# Mutations in a minibinder against a Mov34/MPN/PAD-1 family protein

A helix-borne tryptophan marked one end of the modelled binding site on the target, a Mov34/MPN/PAD-1 family protein from Alicyclobacillus acidiphilus. An 89-residue minibinder met it and a nearby strand, mainly through its third and fourth helices. All structures and binding changes described here were computed, not observed experimentally.

Target sequence: MTLWNESRSVYPAALLAALVDHAIAAWPNECVGLVVSRGDRAWAIPLPAAASPTQVWALEDWLISTLYSLEDAGIPILAAYHSHPGGLAAPSEADVHFAATARDHILLVKTNGTFIPKVFTWTADLK

Starting binder: SEELLKELKDLIEKIKKNPDDMDLVDQAVAVIQKIDKENPGGPQFGDSLATTVKLIKKRNPDMSIEDQVKILLIFLIQIYYYLYLYSKR

Predicted starting complex, target first:
């Protein structure tokens, strides 16, 4: 069963460029962040994460608490994002917990010296 | 140290009272960087938070300073909580 499907991006090009900038700034480490909304606009919000070359989401409890705090403050989350500096073009099983924090997940895949965003949407059968 | 954690807590309380004061956020980042240096085997938030601040400003130019501080305050509170619990282990 497929956990999510790749979808056409509905995110503005300027927003996606901000995510790519974060992936580049974090390289060779993975980056992690959120796309949040305010009115009719969406904002790219890099998440501060404890530095680890191999485990950005090792602090899952911190991340989850932060997501709840943003929602509580009236800052809805449209998507979560992270990067694959190794070039894997799909979310791994290890990514499932983070990717499930929002309906959309944006994966930034290392390609030819930059990162290419790919948008995934959760399937409805995850319970 | 307990001194740096108290300093971070005090800065967080000042930011709550001055919700558009980015200089207080910058001071809190510096305190977290000091905590990182004291605990090289522990969680390291300071440099990544500094990057977060820089990129929020650079890539969200029509986001108000108050909204930037609101989001960053949430991050600071959650980092403080994590570091406090870590210090009790």
């Amino acid at each position: 069963m497929t956990l999510w499907n790749e979808s056409r991006s509905v995110y503005p090009a300027a927003l996606l460029a901000a995510l790519v900038d974060h992936a580049i700034a974090a390289w060779p480490n993975e980056c992690v962040g959120l796309v949040v909304s305010r009115g009719d606009r969406a904002w790219a919000i890099p998440l501060p994460a404890a530095a680890s070359p191999t485990q950005v989401w090792a602090l899952e409890d911190w991340l989850i608490s932060t997501l709840y705090s943003l929602e509580d403050a009236g800052i809805p989350i449209l998507a979560a994002y992270h990067s694959h500096p190794g070039g894997l073009a799909a979310p791994s099983e290890a990514d499932v917990h983070f990717a499930a924090t929002a309906r959309d997940h944006i994966l930034l895949v290392k390609t030819n010296g930059t990162f290419i965003p790919k948008v995934f949407t959760w399937t409805a059968d995850l319970k | 140290s307990e001194e740096l954690l108290k300093e971070l807590k005090d800065l967080i309380e000042k930011i709550k009272k001055n919700p558009d004061d980015m200089d207080l956020v910058d001071q809190a980042v510096a305190v977290i960087q000091k905590i990182d240096k004291e605990n090289p085997g522990g969680p390291q938030f300071g440099d990544s938070l500094a990057t977060t601040v820089k990129l929020i400003k650079k890539r969200n130019p029509d986001m108000s300073i108050e909204d930037q501080v609101k989001i960053l305050l949430i991050f600071l509170i959650q980092i403080y909580y994590y570091l406090y619990l870590y210090s009790k282990r």

Each design added mutations to the best design so far, and mutated positions always belong to the binder.

## Isoleucine 71 to asparagine

Ile71, in helix 4, rested against target Ile45 and Ile75. With asparagine, predicted binding was greatly reduced. The binder could not be placed reliably, probably because a polar amide suited this hydrophobic patch poorly.

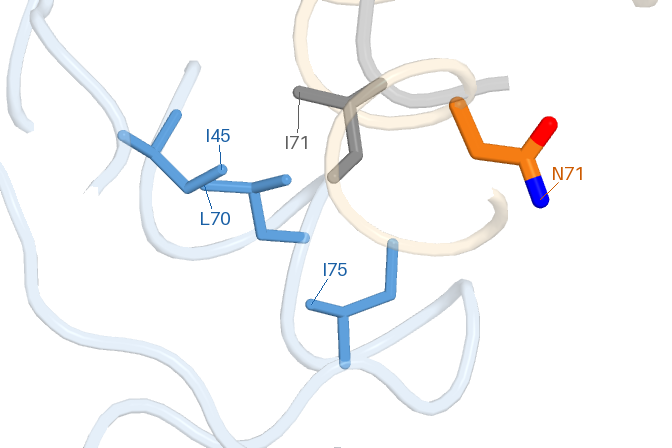
Isoleucine 71 (gray) to asparagine (orange), overlaid on the earlier pose, with target Ile45, Leu70 and Ile75 in blue. The close-ups each come from a single predicted structure, whose polar contacts are dashed; the text counts only contacts that most of the models share.

## Aspartate 67 to proline

Asp67, in helix 4, formed a salt bridge with target Arg38. Predicted affinity fell sharply with proline. No dependable complex emerged; lost charge pairing or helix distortion could be responsible.

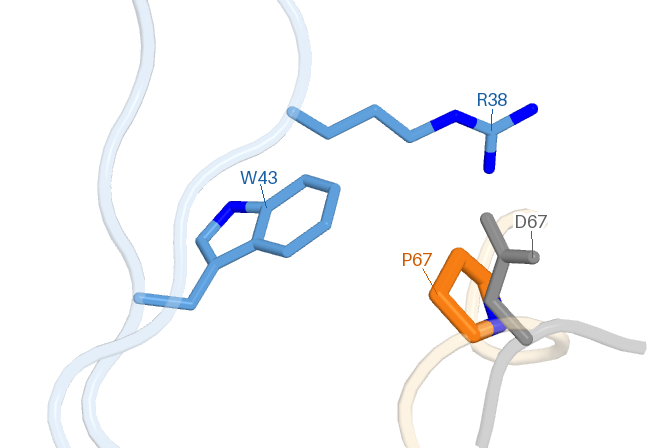
Aspartate 67 to proline, with target Arg38 and Trp43.

## Aspartate 62 to valine, methionine 63 to tyrosine, glutamine 78 to glycine, tyrosine 82 to phenylalanine

In the connecting loop, Asp62 paired with target Arg41 and Met63 touched target Trp43. In helix 4, Gln78 and Tyr82 met target Trp62, and Gln78 hydrogen-bonded to target Ser69. The design was predicted to bind worse. The salt bridge and hydrogen bond disappeared, perhaps outweighing new aromatic contacts, though no mutation could be singled out.

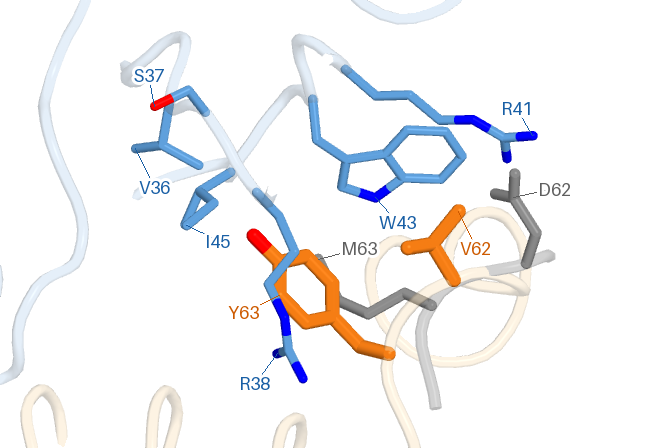
Methionine 63 to tyrosine and aspartate 62 to valine, with target Arg38, Arg41 and Trp43.

## Asparagine 60 to glutamate

Loop residue Asn60 touched target Trp43 and hydrogen-bonded to the target's Ala44 backbone. Predicted binding was essentially unchanged, and asparagine stayed. Glu60 made no lasting contact, suggesting that those interactions were dispensable.

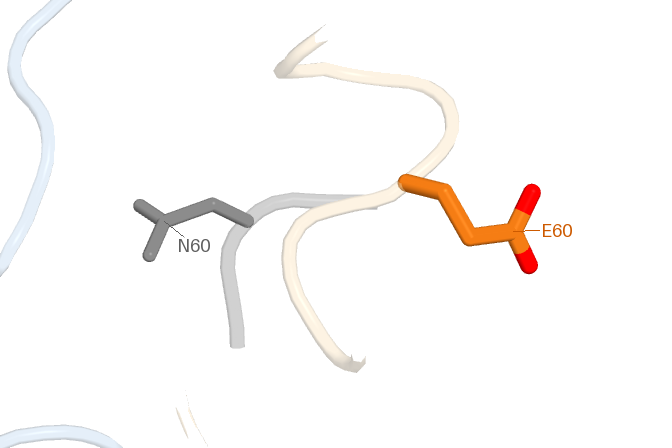
Asparagine 60 to glutamate, with the old binder overlaid on the new pose and no target residue near enough to draw.

## Phenylalanine 75 to glutamine

Phe75, in helix 4, sat among target Ile45, Leu47, Pro48 and Thr66. The mutation was predicted to weaken binding. Gln75 hydrogen-bonded to the target's Pro46 backbone, which apparently did not repay the packing lost at target Ile45 and Thr66.

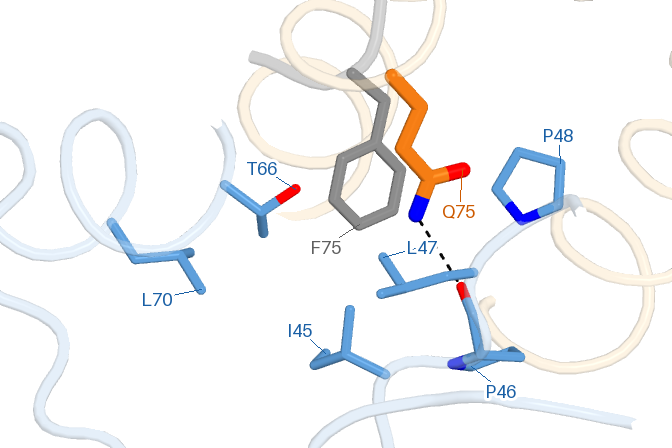
Phenylalanine 75 to glutamine, with target Ile45, Pro46, Pro48 and Thr66.

## Glutamine 78 to asparagine

Gln78 lay against target Trp62, Ser65 and Thr66 and hydrogen-bonded to target Ser69. Predicted affinity rose, and asparagine was carried forward. Asn78 hydrogen-bonded to both serines, suggesting that the shorter side chain positioned its amide better.

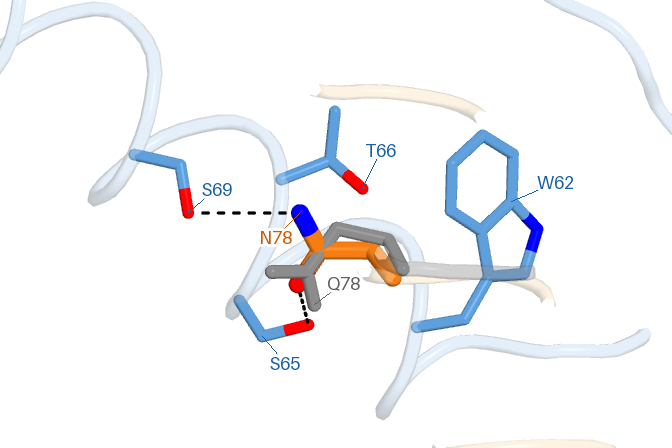
Glutamine 78 to asparagine, with target Trp62, Ser65, Thr66 and Ser69.

## Lysine 70 to glutamate

Lys70, in helix 4, hydrogen-bonded to the target's Ala73 backbone and lay near target Arg38. Predicted binding was improved, so glutamate joined the best design so far. Glu70 formed a salt bridge with that arginine, probably turning repulsion into attraction.

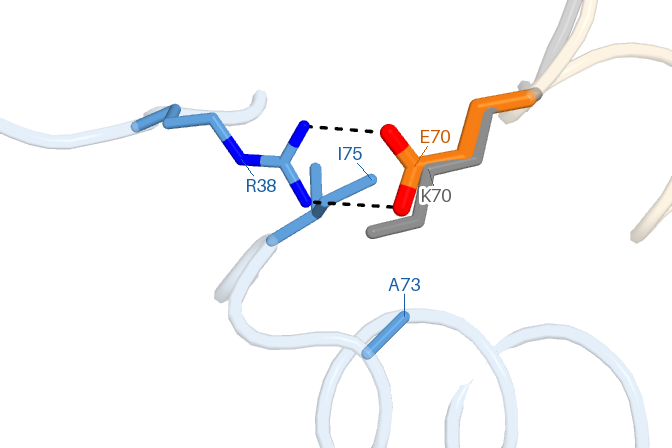
Lysine 70 to glutamate, with target Arg38, Ala73 and Ile75.

## Glutamine 44 to arginine

Gln44, just before helix 3, had no persistent target contact at this stage. With arginine, predicted binding was weaker. Arg44 only grazed target Pro48, while binder Ser48 lost its hydrogen bond to target Ala49, hinting at a local disturbance.

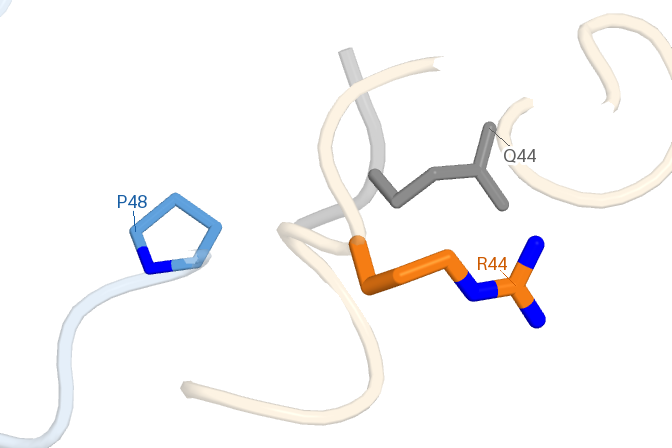
Glutamine 44 to arginine near target Pro48, with the old binder overlaid on the new pose.

## Arginine 59 to alanine, methionine 63 to tyrosine, isoleucine 74 to threonine, isoleucine 79 to valine

Arg59, in helix 3, touched target Ala18 and Asp21, and Met63 touched target Trp43. In helix 4, Ile74 met target Ser69 and Leu70, and Ile79 met target Trp62. Predicted affinity fell steeply. The binder shifted, with Ala59 meeting target Leu15 and Thr74 making little contact. Smaller side chains may have loosened the fit, but their effects could not be separated.

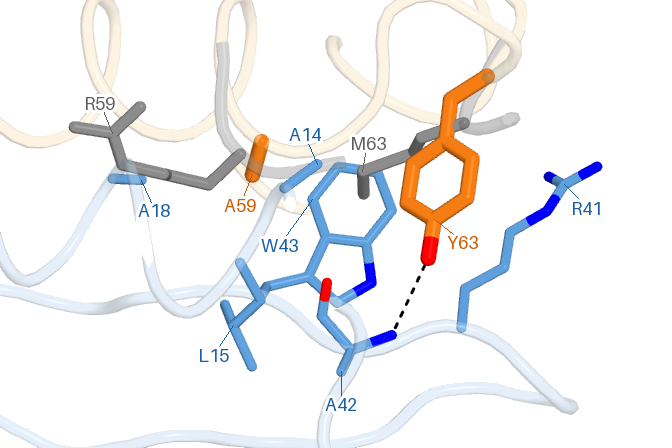
Methionine 63 to tyrosine and arginine 59 to alanine near target Leu15, Arg41 and Trp43, with the old binder overlaid on the new pose.

## Isoleucine 71 to lysine

Ile71 now contacted target Trp43, Ile45 and Ile75. The lysine design was predicted to bind far worse. As with asparagine, no reliable placement was found, consistent with a patch intolerant of polar groups.

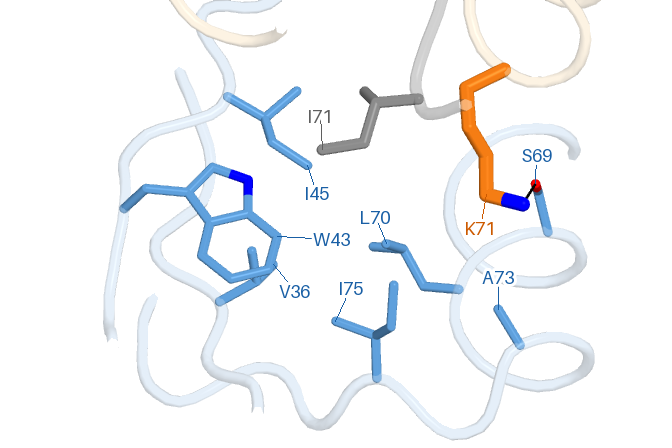
Isoleucine 71 to lysine, with target Trp43, Ile45 and Ile75.

## Isoleucine 74 to tyrosine

Ile74 leaned on Ser69 and Leu70 of a target helix. Predicted binding was much weaker with tyrosine. The modelled complex became uncertain, possibly because the ring was too bulky to fit between the helices.

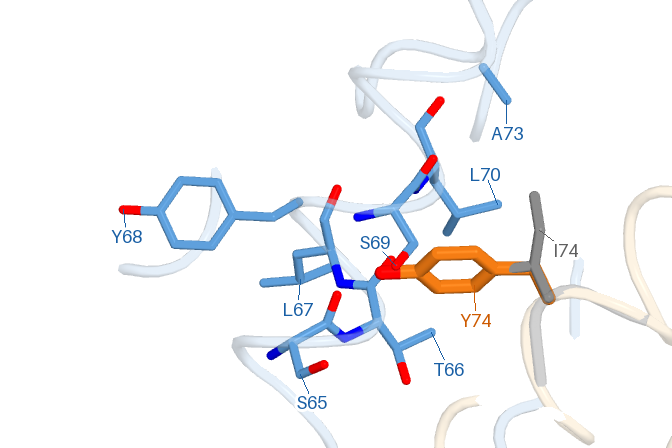
Isoleucine 74 to tyrosine, overlaid on the earlier pose, with target Ser69, Leu70 and Ala73.

## Arginine 59 to glutamate, aspartate 67 to proline, isoleucine 74 to methionine, isoleucine 79 to leucine

Arg59 bordered target Asp21, Asp67 paired with target Arg38 and Arg41, and the isoleucines met target Ser69, Leu70 and Trp62. Together, the mutations were predicted to weaken binding greatly. The binder moved and Pro67 made no salt bridge; Met74 kept its partners, but Glu59 and Leu79 scarcely reached the target. Proline, already unfavorable alone, probably contributed.

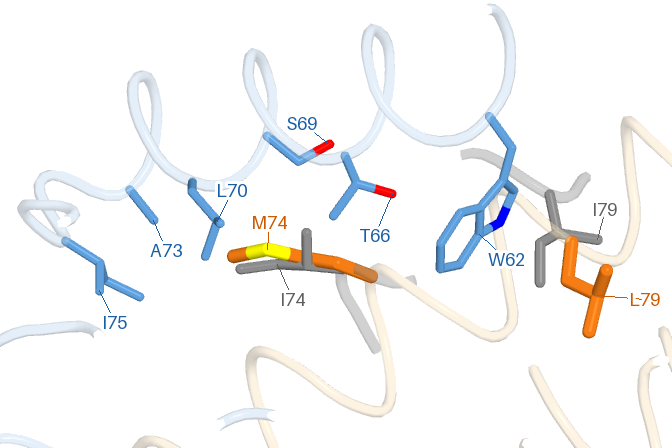
Isoleucine 74 to methionine and isoleucine 79 to leucine, with target Trp62, Ser69 and Leu70.

## Leucine 55 to phenylalanine, arginine 59 to lysine, asparagine 60 to phenylalanine, serine 64 to proline

In helix 3, Leu55 touched target His22 and Pro46, and Arg59 touched target Ala18 and Asp21. In the loop, Asn60 met target Trp43 and Ala44, while Ser64 had no consistent partner. Predicted binding was stronger, and all four mutations were retained.

Phe55 additionally reached target Ala18 and Ala44, and Lys59 formed a salt bridge with target Asp21. Phe60 extended to target Leu15, and Pro64 touched target Arg41. Broader packing and charge pairing plausibly helped, although no mutation could be credited individually.

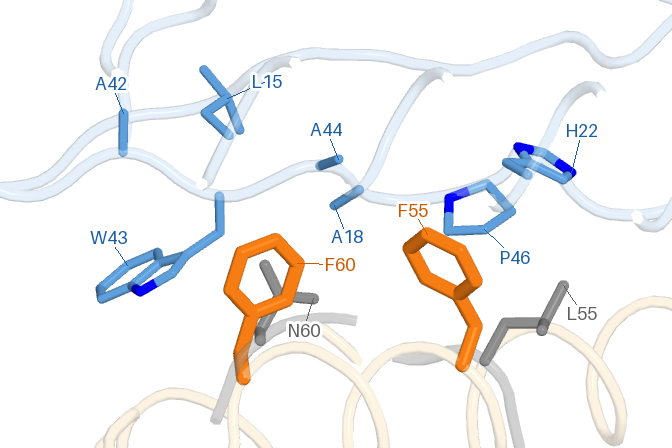
Asparagine 60 and leucine 55 to phenylalanine, with target Leu15, Ala18, His22 and Trp43.

## Glutamine 44 to valine, isoleucine 74 to serine, asparagine 78 to aspartate, isoleucine 79 to phenylalanine

Gln44 brushed target Ala49, while Ile74, Asn78 and Ile79 lined the target helix from Trp62 to Leu70. Predicted binding was severely reduced. No trustworthy arrangement remained to show why, though disrupted helix packing was one possibility.

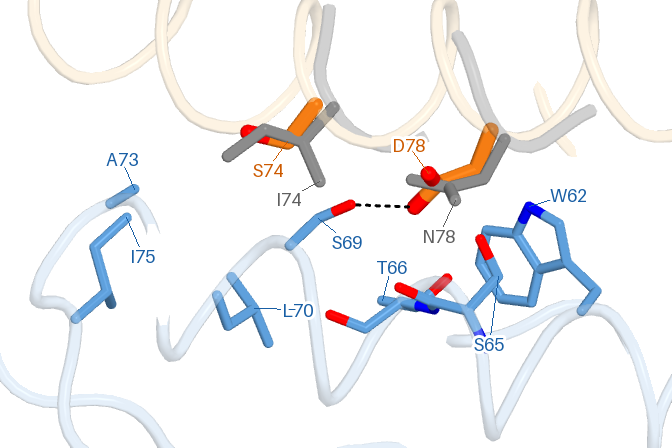
Asparagine 78 to aspartate and isoleucine 74 to serine, with target Ser65, Ser69 and Leu70.

## Phenylalanine 60 to glutamine

Phe60 covered target Leu15, Trp43 and Ala44. Predicted affinity held about level, and phenylalanine was kept. Gln60 restored the hydrogen bond to the target's Ala44 backbone, so the ring seemed unnecessary for the earlier gain.

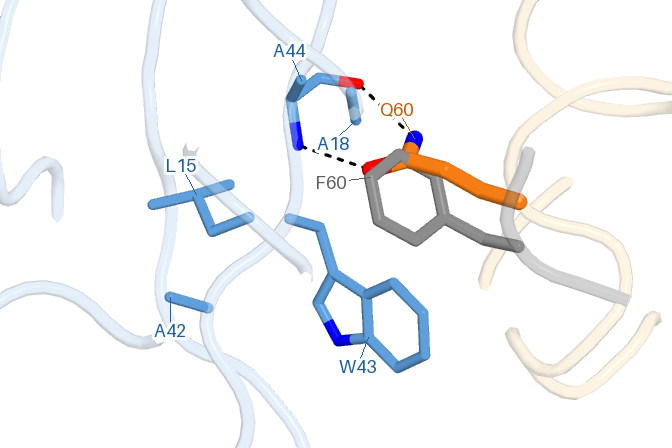
Phenylalanine 60 to glutamine, with target Leu15, Trp43 and Ala44.

## Phenylalanine 45 to proline

Phe45, at the start of helix 3, nestled among target Pro48, Ala49, Leu59 and Trp62. With proline, predicted affinity fell. Pro45 merely skimmed target Pro48, making lost hydrophobic packing the likely cause.

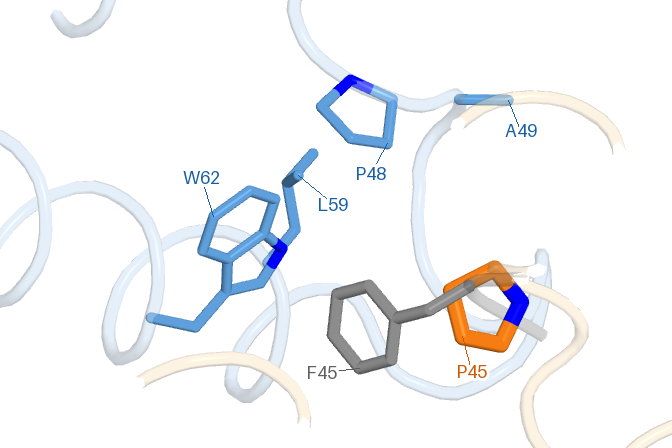
Phenylalanine 45 to proline, with target Pro48, Ala49, Leu59 and Trp62.

## Tyrosine 82 to tryptophan

Tyr82 lay against target Leu59 and Trp62. Predicted binding was about the same, and tyrosine remained. Trp82 touched the same residues, so its larger ring apparently added little.

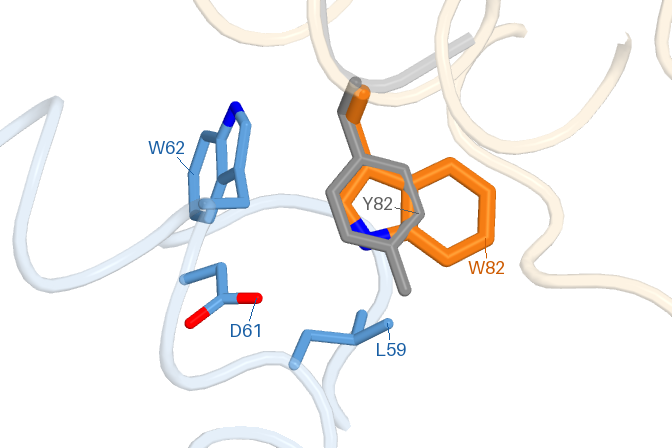
Tyrosine 82 to tryptophan, with target Leu59, Asp61 and Trp62.

## Threonine 52 to isoleucine

Thr52, in helix 3, touched target Pro46 and hydrogen-bonded to its backbone. The mutation left predicted binding roughly unchanged and was not adopted. Ile52 spread across target Pro46, Leu47 and Pro48, perhaps offsetting the lost hydrogen bond.

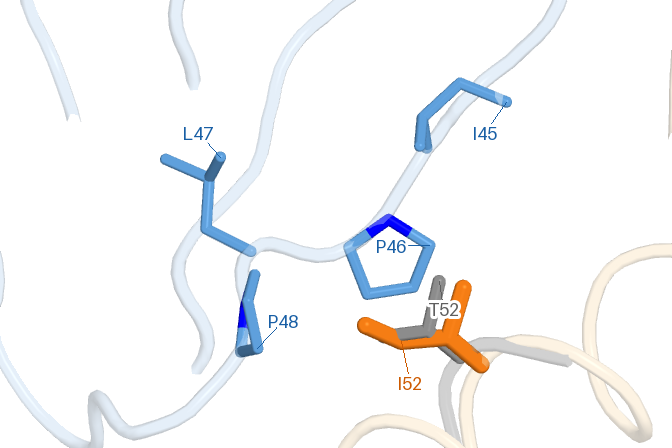
Threonine 52 to isoleucine, with target Pro46, Leu47 and Pro48.

## The best design overall

The best design combined glutamine 78 to asparagine and lysine 70 to glutamate with the jointly introduced Phe55, Lys59, Phe60 and Pro64. It was predicted to bind far better than the starting binder, with a confidently modelled interface.

Final binder: SEELLKELKDLIEKIKKNPDDMDLVDQAVAVIQKIDKENPGGPQFGDSLATTVKFIKKKFPDMPIEDQVEILLIFLINIYYYLYLYSKR

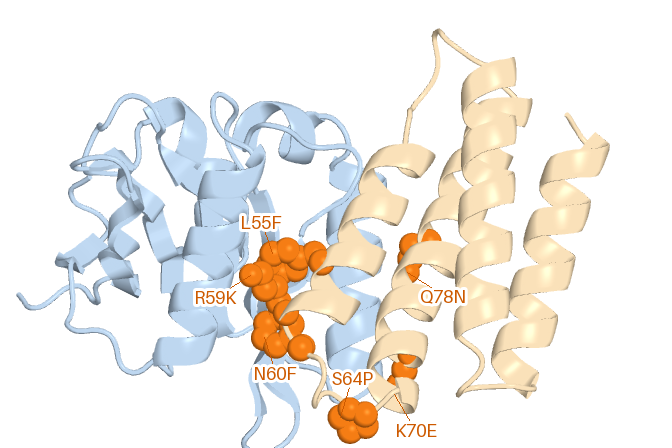
The final complex, with the target pale blue, the binder pale orange and side chains differing from the start as orange spheres.

## What the predictions favored

The predictions favored a hydrophobic core: binder Ile71 against target Ile45 and Ile75, a compact Ile74 against target Leu70, and phenylalanines at binder positions 45 and 75 beside target Pro48 and Trp62. Around it, they preferred a short amide at binder position 78 for target Ser65 and Ser69, and acidic residues at binder positions 67 and 70 for target Arg38. An aromatic at position 55 and lysine at 59 were supported only within a combination.

Binder positions 52 and 60 tolerated polar or nonpolar side chains, and position 82 accepted tyrosine or tryptophan. The predictions disfavored polar residues at 71 or 75, tyrosine at 74, proline at 45 or 67, arginine at 44 and positive charge at 70.